# Mutating a helical minibinder against a clostridial hemerythrin-like protein

The target is a hemerythrin-like metal-binding domain-containing protein from an unclassified Clostridium, possibly one domain of a larger chain: MNKIEWNENLSIGNYAIDEQHKELINLINDVVEVLKQKEYTFSNLLNVVYRLDEYVENHLIYEEILMDKVFYPGKAEHVRQHDVARKKIDEINVFEEESFEERFLMDTLVWLVNWLVNHIMNTDKLLEQYL

The starting design is a minibinder of 94 residues: SEEVARQAAEILGETKRLYKRAYEIAYQFAENKEARRLYKTFRMVVIAIRKAARLARRGGPPEEKLREARELVEEARELLREMEELERELLRAQ

Predicted complex (target, then binder):
């Protein structure tokens, strides 16, 4: 998977969203780096999961509040996509070290990174006309 | 309504604070093999706060859902107090 670098084509013309997307891109790149490592500790995994969960959820909530403010007609479908991501995040938040399957976690994180990239590039871009 | 929206935002803020505190405790003992009960309790906190956050999310949920979300926040607080008690036990065992 290729790194994502910020560029003006990713901008949706909203400063707060654009700053959040830049931060999310940085987080995505950090997660990809962790996924490339062969050995990691439970501490490193817990840290990555916490950062991903907190930041992604805060970003999704911000978007949902904004979609309400502007009466975004695509809100229902956009929120359905957010709920798919929330379910995936829930799968990686609930694990015990001894019952943990490294392959499952890595596959889930890869899925989520790909989802985030597509969401930023395509779904969030549709908001631009309403901002 | 504006009051419902304000209460929802308050609940979301509290779930965020509870998660951060629970995470900090769990991270402190992440490499401690005797911390199994701590991690189990941490998992329960995360489940409760996620359920509460989902109920509060959607920009002004019905008052019944806000009440249910508050109950989950209180459950998470009780579980966090259990985590804090386990934290003290683990520190004394050092």
């Amino acid at each position: 998977m290729n790194k994502i670098e910020w560029n003006e084509n990713l901008s949706i013309g909203n400063y707060a969203i654009d700053e959040q997307h830049k931060e999310l891109i940085n987080l995505i790149n950090d997660v990809v780096e962790v996924l490339k490592q062969k050995e990691y500790t439970f501490s490193n995994l817990l840290n990555v999961v916490y950062r991903l969960d907190e930041y992604v959820e805060n970003h999704l909530i911000y978007e949902e509040i904004l979609m309400d403010k502007v009466f975004y007609p695509g809100k229902a479908e956009h929120v359905r996509q957010h709920d798919v991501a929330r379910k995936k995040i829930d799968e990686i938040n609930v694990f015990e070290e001894e019952s943990f399957e490294e392959r499952f976690l890595m596959d889930t994180l890869v899925w989520l990174v790909n989802w985030l990239v597509n969401h930023i590039m395509n779904t969030d871009k549709l908001l631009e006309q309403y901002l | 309504s504006e009051e419902v929206a304000r209460q929802a935002a308050e609940i979301l803020g509290e779930t965020k604070r509870l998660y951060k505190r629970a995470y900090e405790i769990a991270y402190q003992f992440a490499e401690n093999k005797e911390a199994r009960r701590l991690y189990k309790t941490f998992r329960m906190v995360v489940i409760a706060i996620r359920k509460a956050a989902r109920l509060a999310r959607r920009g002004g949920p019905p008052e019944e859902k806000l009440r249910e979300a508050r109950e989950l926040v209180e459950e998470a607080r009780e579980l966090l107090r259990e985590m804090e008690e386990l934290e003290r036990e683990l520190l004394r065992a050092q």

The site is mostly helical. At one end, target F42, L46 and Y50 offer hydrophobic surface beside the polar S43 and N47. Farther along, target D53, E54, E57, E64, D83 and D90 form an acidic region, interrupted by R86. The binder meets the first patch mainly with tyrosines from helix 1 and the loop that follows, and the second with arginines from helix 2.

All structures and binding outcomes here are computed, not measured. Each mutant is made from the baseline, the best design so far, and compared with it. Mutations always refer to binder residues.

## The aromatic face of helix 1 and its neighbors

The first mutation is Y23->F. Binder Y23 rests against target L46, N47 and Y50 and hydrogen-bonds to N47. In simulations of the complex, the mutant is predicted to bind less favorably than the baseline. Phenylalanine keeps the same neighbors but has no hydroxyl for the hydrogen bond, and binder Y19 loses its packing against target D53. In this setting, those losses seem to go uncompensated.

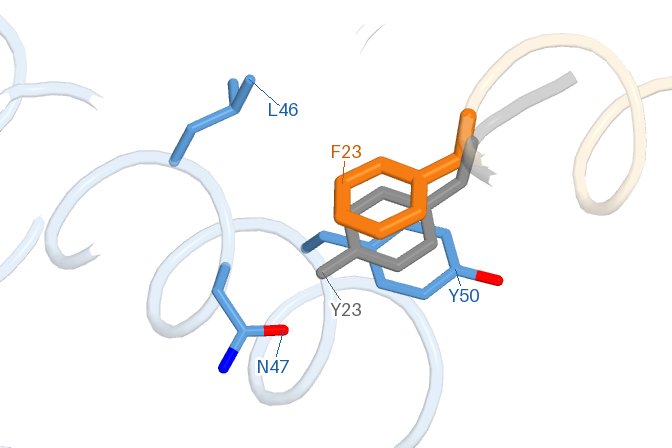
Y23->F beside target L46, N47 and Y50, with the old side chain gray, the new one orange and target residues blue. The close-ups each come from a single predicted structure, whose polar contacts are dashed; the text counts only contacts that most of the models share.

Next comes Y19->W + E31->S + Y39->L. Binder Y19 touches target Y50 and hydrogen-bonds to D53, binder E31 hydrogen-bonds to target S43, and binder Y39 leans on target F42. If these mutations are engineered in, the target is predicted to find the binder a far looser partner. No reliable binding arrangement emerges, so there are no new contacts to read, and no single mutation can be blamed.

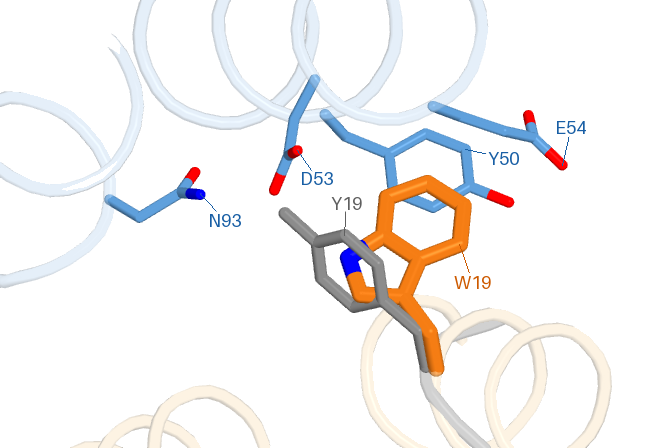
Y19->W, laid onto the baseline pose, with target Y50, D53, E54 and N93.

Y23->F + A30->S + R36->A combines the hydroxyl removal with changes to binder A30, which lies against target F42 and S43, and binder R36, which forms a salt bridge with target E98. As a result, much of the predicted affinity is lost. The mutant cannot be placed on the target with confidence. Removing the salt bridge may contribute, but its effect is not isolated.

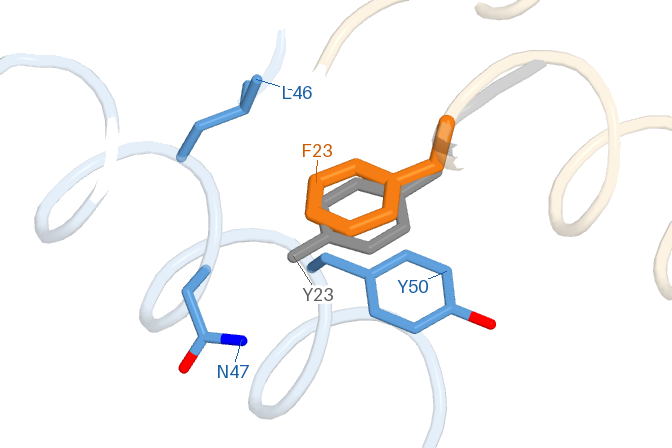
Y23->F, laid onto the baseline pose, with target L46, N47 and Y50.

Y19->H changes only the ring that contacts target Y50 and D53 and hydrogen-bonds to the latter. All told, the mutant is predicted to bind more strongly, and it becomes the baseline. Histidine keeps both neighbors, adds target E54, and now makes its hydrogen bond there. A compact polar ring probably suits this border, where an aromatic target residue sits next to carboxylates.

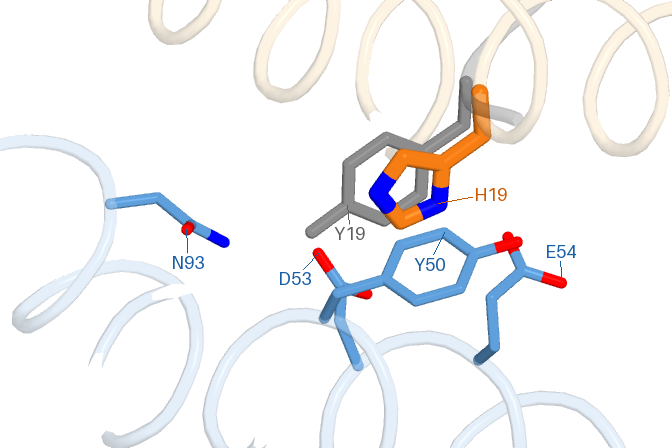
Y19->H with target Y50, D53, E54 and N93.

## The loop and the acidic center

A30->L + R50->K alters two separate spots. In the new baseline, binder A30 touches target S43. Binder R50 forms salt bridges with target D53 and D90, lies against I89 and hydrogen-bonds to the backbone of R86. Assessed against the target, the mutant shows a large predicted loss in affinity.

The leucine adds contact with target L46, and the lysine keeps both salt bridges but not the arginine's other interactions. Binder H19 also loses its hydrogen bond to target E54. Either mutation could be responsible, but conserving charge evidently does not guarantee conserving the interface.

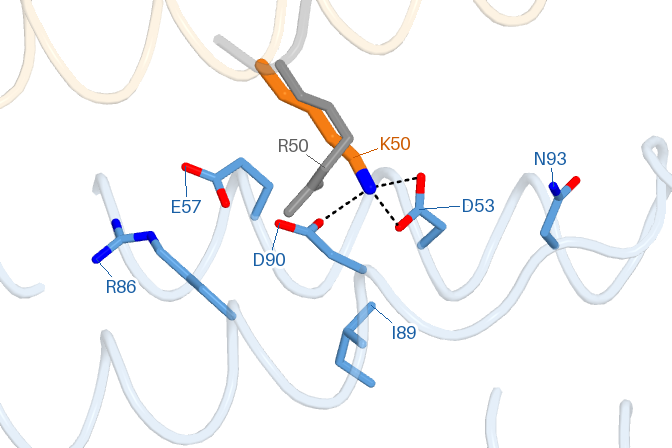
R50->K with target D53, E57, R86, I89, D90 and N93.

R50->W replaces the same arginine, the link between target D53 and D90, with a large neutral ring system. When it is introduced, the modelled complex is weaker. Tryptophan lies against target D53, E54 and E57, and binder F42 gains contact with target L46. The likely problem is that packing against carboxylates does not repay the lost salt bridges.

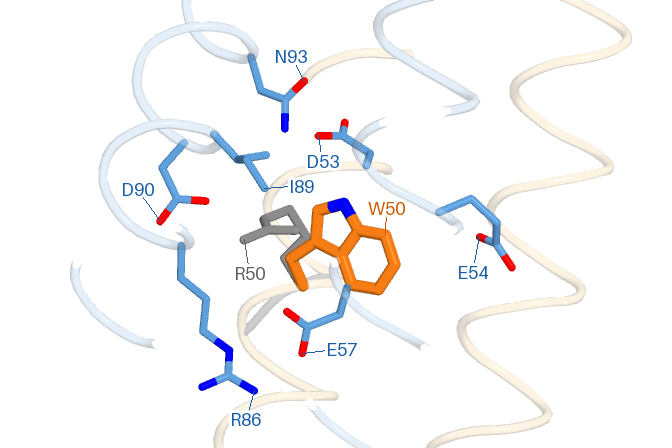
R50->W among target residues including D53, E54, E57 and D90.

E31->L changes the loop residue that hydrogen-bonds to both the side chain and the backbone of target S43. In simulations, this mutant is predicted to bind far less favorably than the baseline, and its position on the target is uncertain. Leucine's side chain cannot accept hydrogen bonds, so it may leave this end of the binder unanchored, with nothing to compensate.

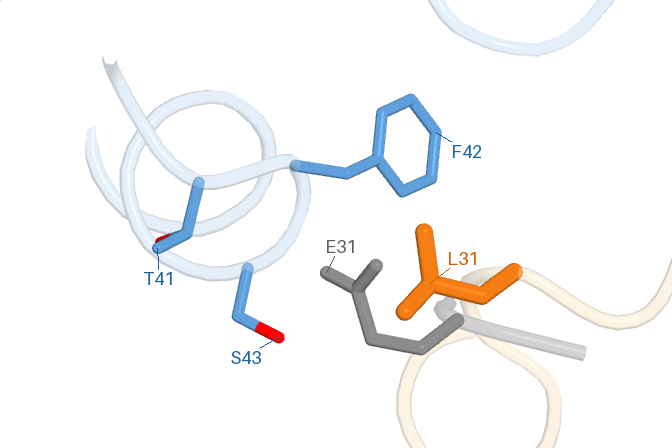
E31->L with target T41, F42 and S43.

## Around the target's 93–96 segment and L46

In Y23->F + R43->S, the tyrosine bonded to target N47 changes along with binder R43, which touches target E96 and forms a salt bridge with it. With this pair engineered in, the target is expected to find the binder a tighter partner. Both mutations join H19 in the baseline.

Binder F23 still contacts target L46, N47 and Y50, while binder S43 hydrogen-bonds to the backbone of target N93 and F95. Binder Y39 and F42 now reach target F95, although some contacts go, including the salt bridge from binder R50 to target D90. The short serine may let helix 2 settle closer. Y23->F alone is predicted to be unfavorable, which points toward the serine, but that comparison predates H19 and cannot settle the credit.

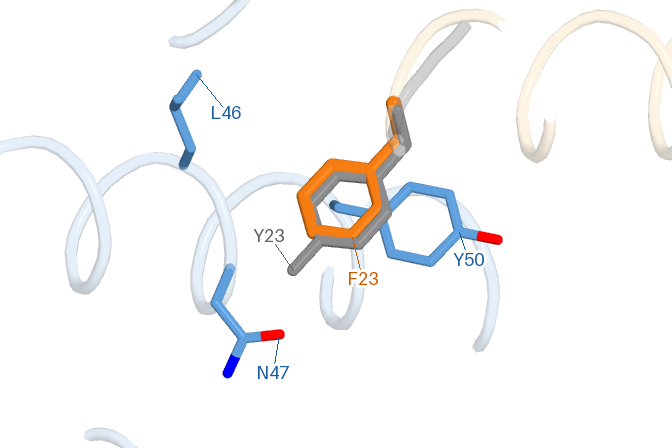
Y23->F with target L46, N47 and Y50.

A26->V enlarges a helix 1 residue that only grazes target L46. As a result, predicted affinity is lost. Valine makes no more contact than alanine, while binder F42 and S43 lose their interactions with target F95. The branched side chain may disturb how the binder's helices sit together, an indirect cost with no new interface in return.

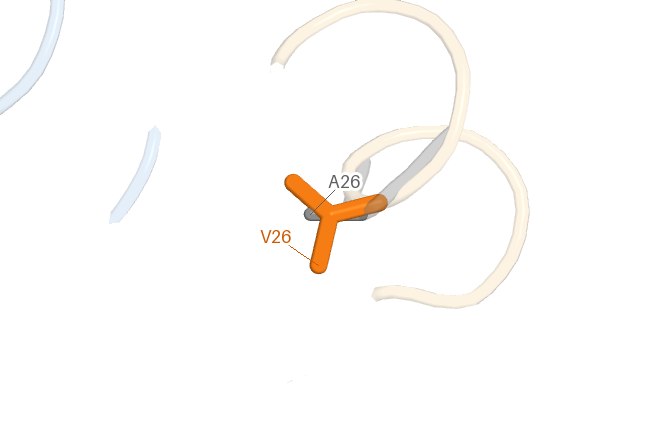
A26->V, with no target residue close enough to be drawn.

K40->R exchanges one positive residue for another at a position with no consistent target contact. All told, the mutant is predicted to bind about the same, and the baseline keeps its lysine. Arginine just brushes target E96, and binder R57 loses its salt bridge to target E57. Together these changes appear to matter little.

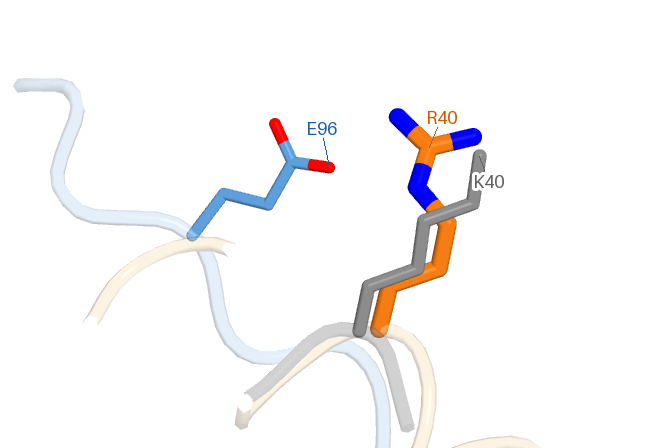
K40->R near target E96.

V46->M lengthens a helix 2 side chain that sits against target N93. Evaluated against the target, the mutant shows a large loss in computed affinity. Methionine contacts target D53 instead, and binder R57 loses its salt bridge to target E64. A long nonpolar chain may intrude on the acidic region where the compact valine fits.

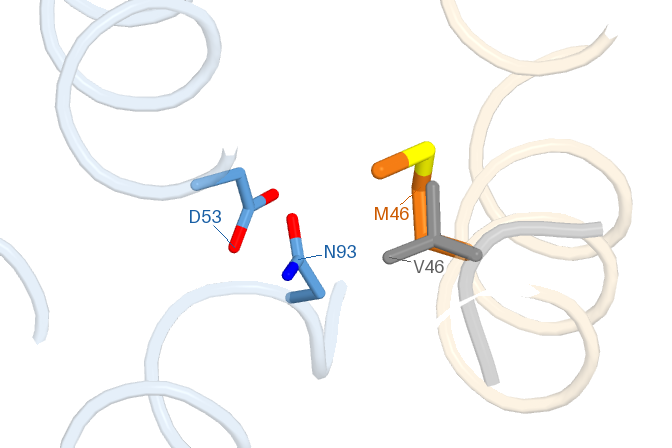
V46->M with target D53 and N93.

## The rings around target Y50

F23->V puts a small branched residue in place of the ring that spans target L46, N47 and Y50. When it is introduced, the predicted complex is far weaker, with no dependable binding geometry. Valine probably cannot cover the same surface, and its branching close to the backbone is also less favorable in a helix.

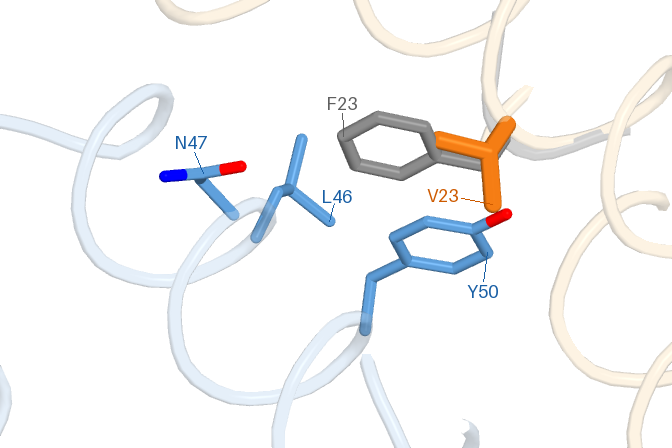
F23->V, laid onto the baseline pose, with target L46, N47 and Y50.

H19->F swaps the ring that, in this baseline, rests against target Y50 and D53. In simulations, the mutant is predicted to bind far less favorably, and no trustworthy placement is found. Histidine and tyrosine can each hydrogen-bond to a nearby carboxylate, whereas phenylalanine cannot. This suggests that aromatic character alone is insufficient here.

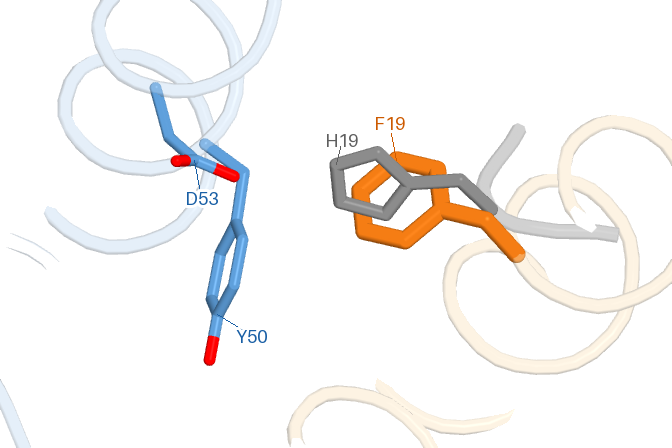
H19->F with target Y50 and D53.

F23->L + Y39->H + R54->E involves both helices. Binder F23 covers target L46, N47 and Y50; binder Y39 touches target F42, L46 and F95; and binder R54 pairs with target D90 while lying beside R86. If all three are engineered in, the target is predicted to find a far looser partner. The binding geometry is unresolved. Reduced hydrophobic packing and a negative charge facing an acidic surface are both plausible causes.

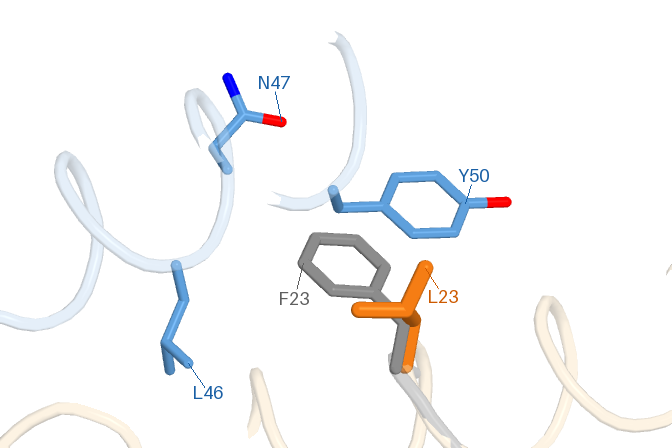
F23->L, laid onto the baseline pose, with target L46, N47 and Y50.

## The two ends of the interface

In K16->Q + A30->F + R57->S, binder K16 starts out skimming target N58, and binder A30 touches target S43. Binder R57 forms salt bridges with target E57 and E64 and rests on I61. As a result of these mutations, predicted affinity falls sharply.

Glutamine hydrogen-bonds to target N58, and phenylalanine contacts target F42, S43 and L46. Serine keeps only the contact with target I61, though other binder arginines pick up salt bridges. Binder E31 loses its bonds to target S43. Crowding at the loop or the missing charge may outweigh the gains, a reminder that added contacts need not improve a design.

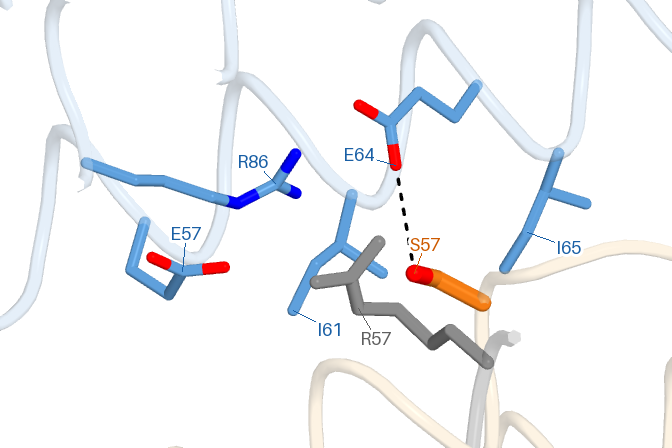
R57->S with target E57, I61, E64, I65 and R86.

F23->I + R57->G changes the ring over target L46, N47 and Y50 together with the arginine paired to target E57 and E64. All told, the mutant is expected to bind much more weakly. It has no well-defined position on the target. Each mutation removes an interacting group, and glycine can also loosen a helix, so several effects may combine.

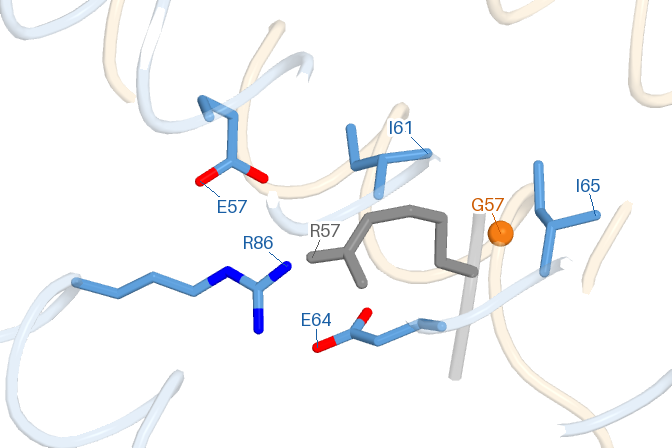
R57->G, laid onto the baseline pose, with target E57, I61, E64, I65 and R86.

K16->I + A30->S + F42->I revisits the lysine near target N58 and the alanine against target S43. It also changes binder F42, which contacts target L46 and F95. Assessed against the target, the mutant shows a predicted gain in affinity, and all three mutations enter the baseline.

Binder I16 lightly touches target E54 and N58, binder S30 meets target F42 and S43, and binder I42 has no consistent target contact. The whole binder shifts, bringing its Y27, R36 and K40 against target N47, F42 and V94, respectively. Binder E31 gives up its hydrogen bonds to target S43, so these appear dispensable in the new pose. The benefit may come from this repositioning, since the mutated residues' own contacts do not explain it.

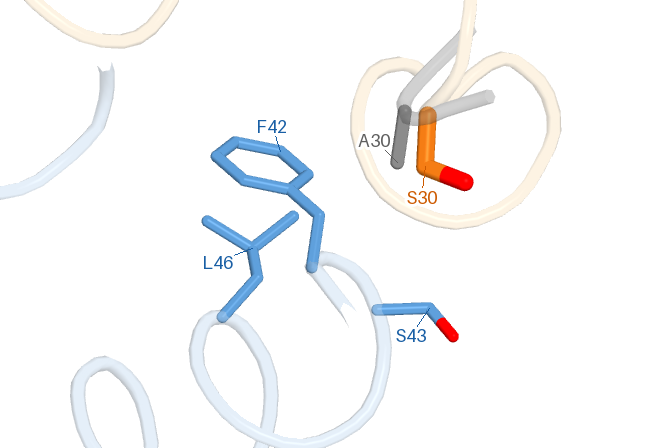
A30->S with target F42, S43 and L46.

## The hydrophobic patch at target F42 and L46

F23->M + R36->M + R37->Y replaces the ring on target L46, N47 and Y50, an arginine now touching target F42, and a neighboring arginine with no stable target partner. When these are introduced, the modelled complex is far weaker.

The pose changes, with binder M23 meeting target F42, L46, S99 and F100, and binder M36 meeting target F95 and F100. The new tyrosine finds no lasting partner, and binder H19 loses its hold on target E54. The new hydrophobic contacts may come at the expense of a better overall fit.

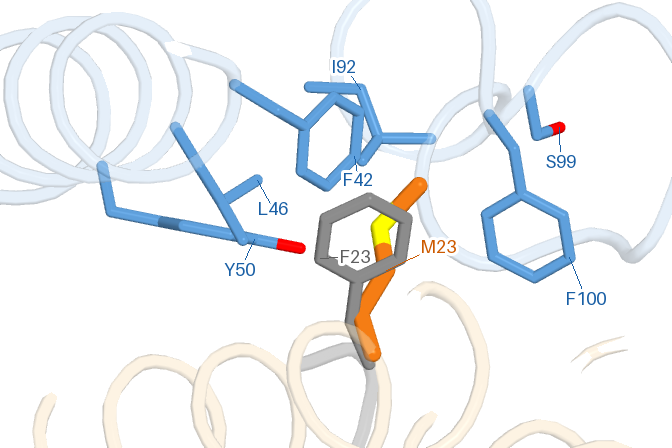
F23->M, with the old binder laid onto the new pose, near target F42, L46, Y50, I92, S99 and F100.

F23->I + R50->K alters the same ring along with binder R50, which now forms salt bridges with target D53 and E54 and lies against E57. In simulations, the mutant is predicted to bind far less favorably than the baseline. The binder moves again: isoleucine contacts target F42, L46 and Y50, lysine pairs with target D53 and D90, and binder H19 leaves target Y50 and E54. Neither mutation is isolated, but together they seem unable to hold the central contacts in place.

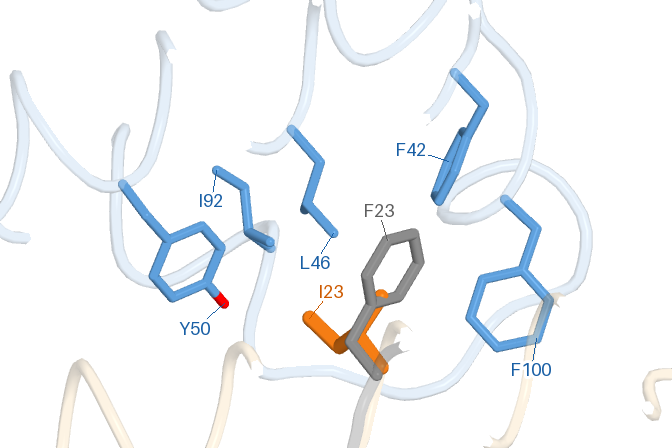
F23->I, with the old binder laid onto the new pose, near target F42, L46, Y50, I92 and F100.

## The interface as a whole

The best design carries K16->I + Y19->H + Y23->F + A30->S + F42->I + R43->S. Its interface is modelled with confidence, and it is predicted to bind far better than the starting design.

Its sequence is: SEEVARQAAEILGETIRLHKRAFEIAYQFSENKEARRLYKTISMVVIAIRKAARLARRGGPPEEKLREARELVEEARELLREMEELERELLRAQ

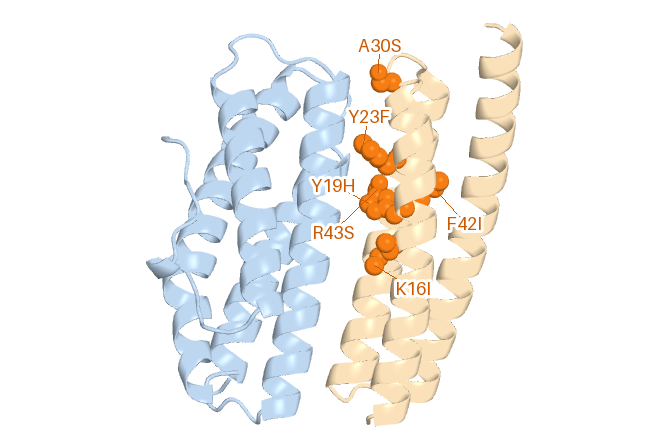
The final complex, with the target pale blue, the binder pale orange and side chains that differ from the start as orange spheres.

The predictions favor two rings around target Y50. Binder position 19 does best with histidine, which in the final complex hydrogen-bonds to target D53 and E54 and is the only gain traced to a single mutation. Position 23 appears to need an aromatic ring over target L46, N47 and Y50. Every nonaromatic replacement fares much worse, although only valine is tested alone.

Across the acidic region, the predictions favor keeping arginines at binder positions 50, 54, 57 and 58, facing target D53, E54, E57, E64, D68 and D83. The direct evidence is strongest at position 50, while position 58 is never mutated. Binder Y27, S30, R36 and Y39 cover the patch from target F42 to N47, and binder K40, M44 and I47 line the stretch from target D90 to E96.

Compact residues are favored at binder positions 26 and 46, and serines at 30 and 43 belong to favorable combinations. The predictions argue against a purely hydrophobic ring at 19, leucine in place of glutamate at 31, tryptophan at 50, and added bulk that displaces existing contacts.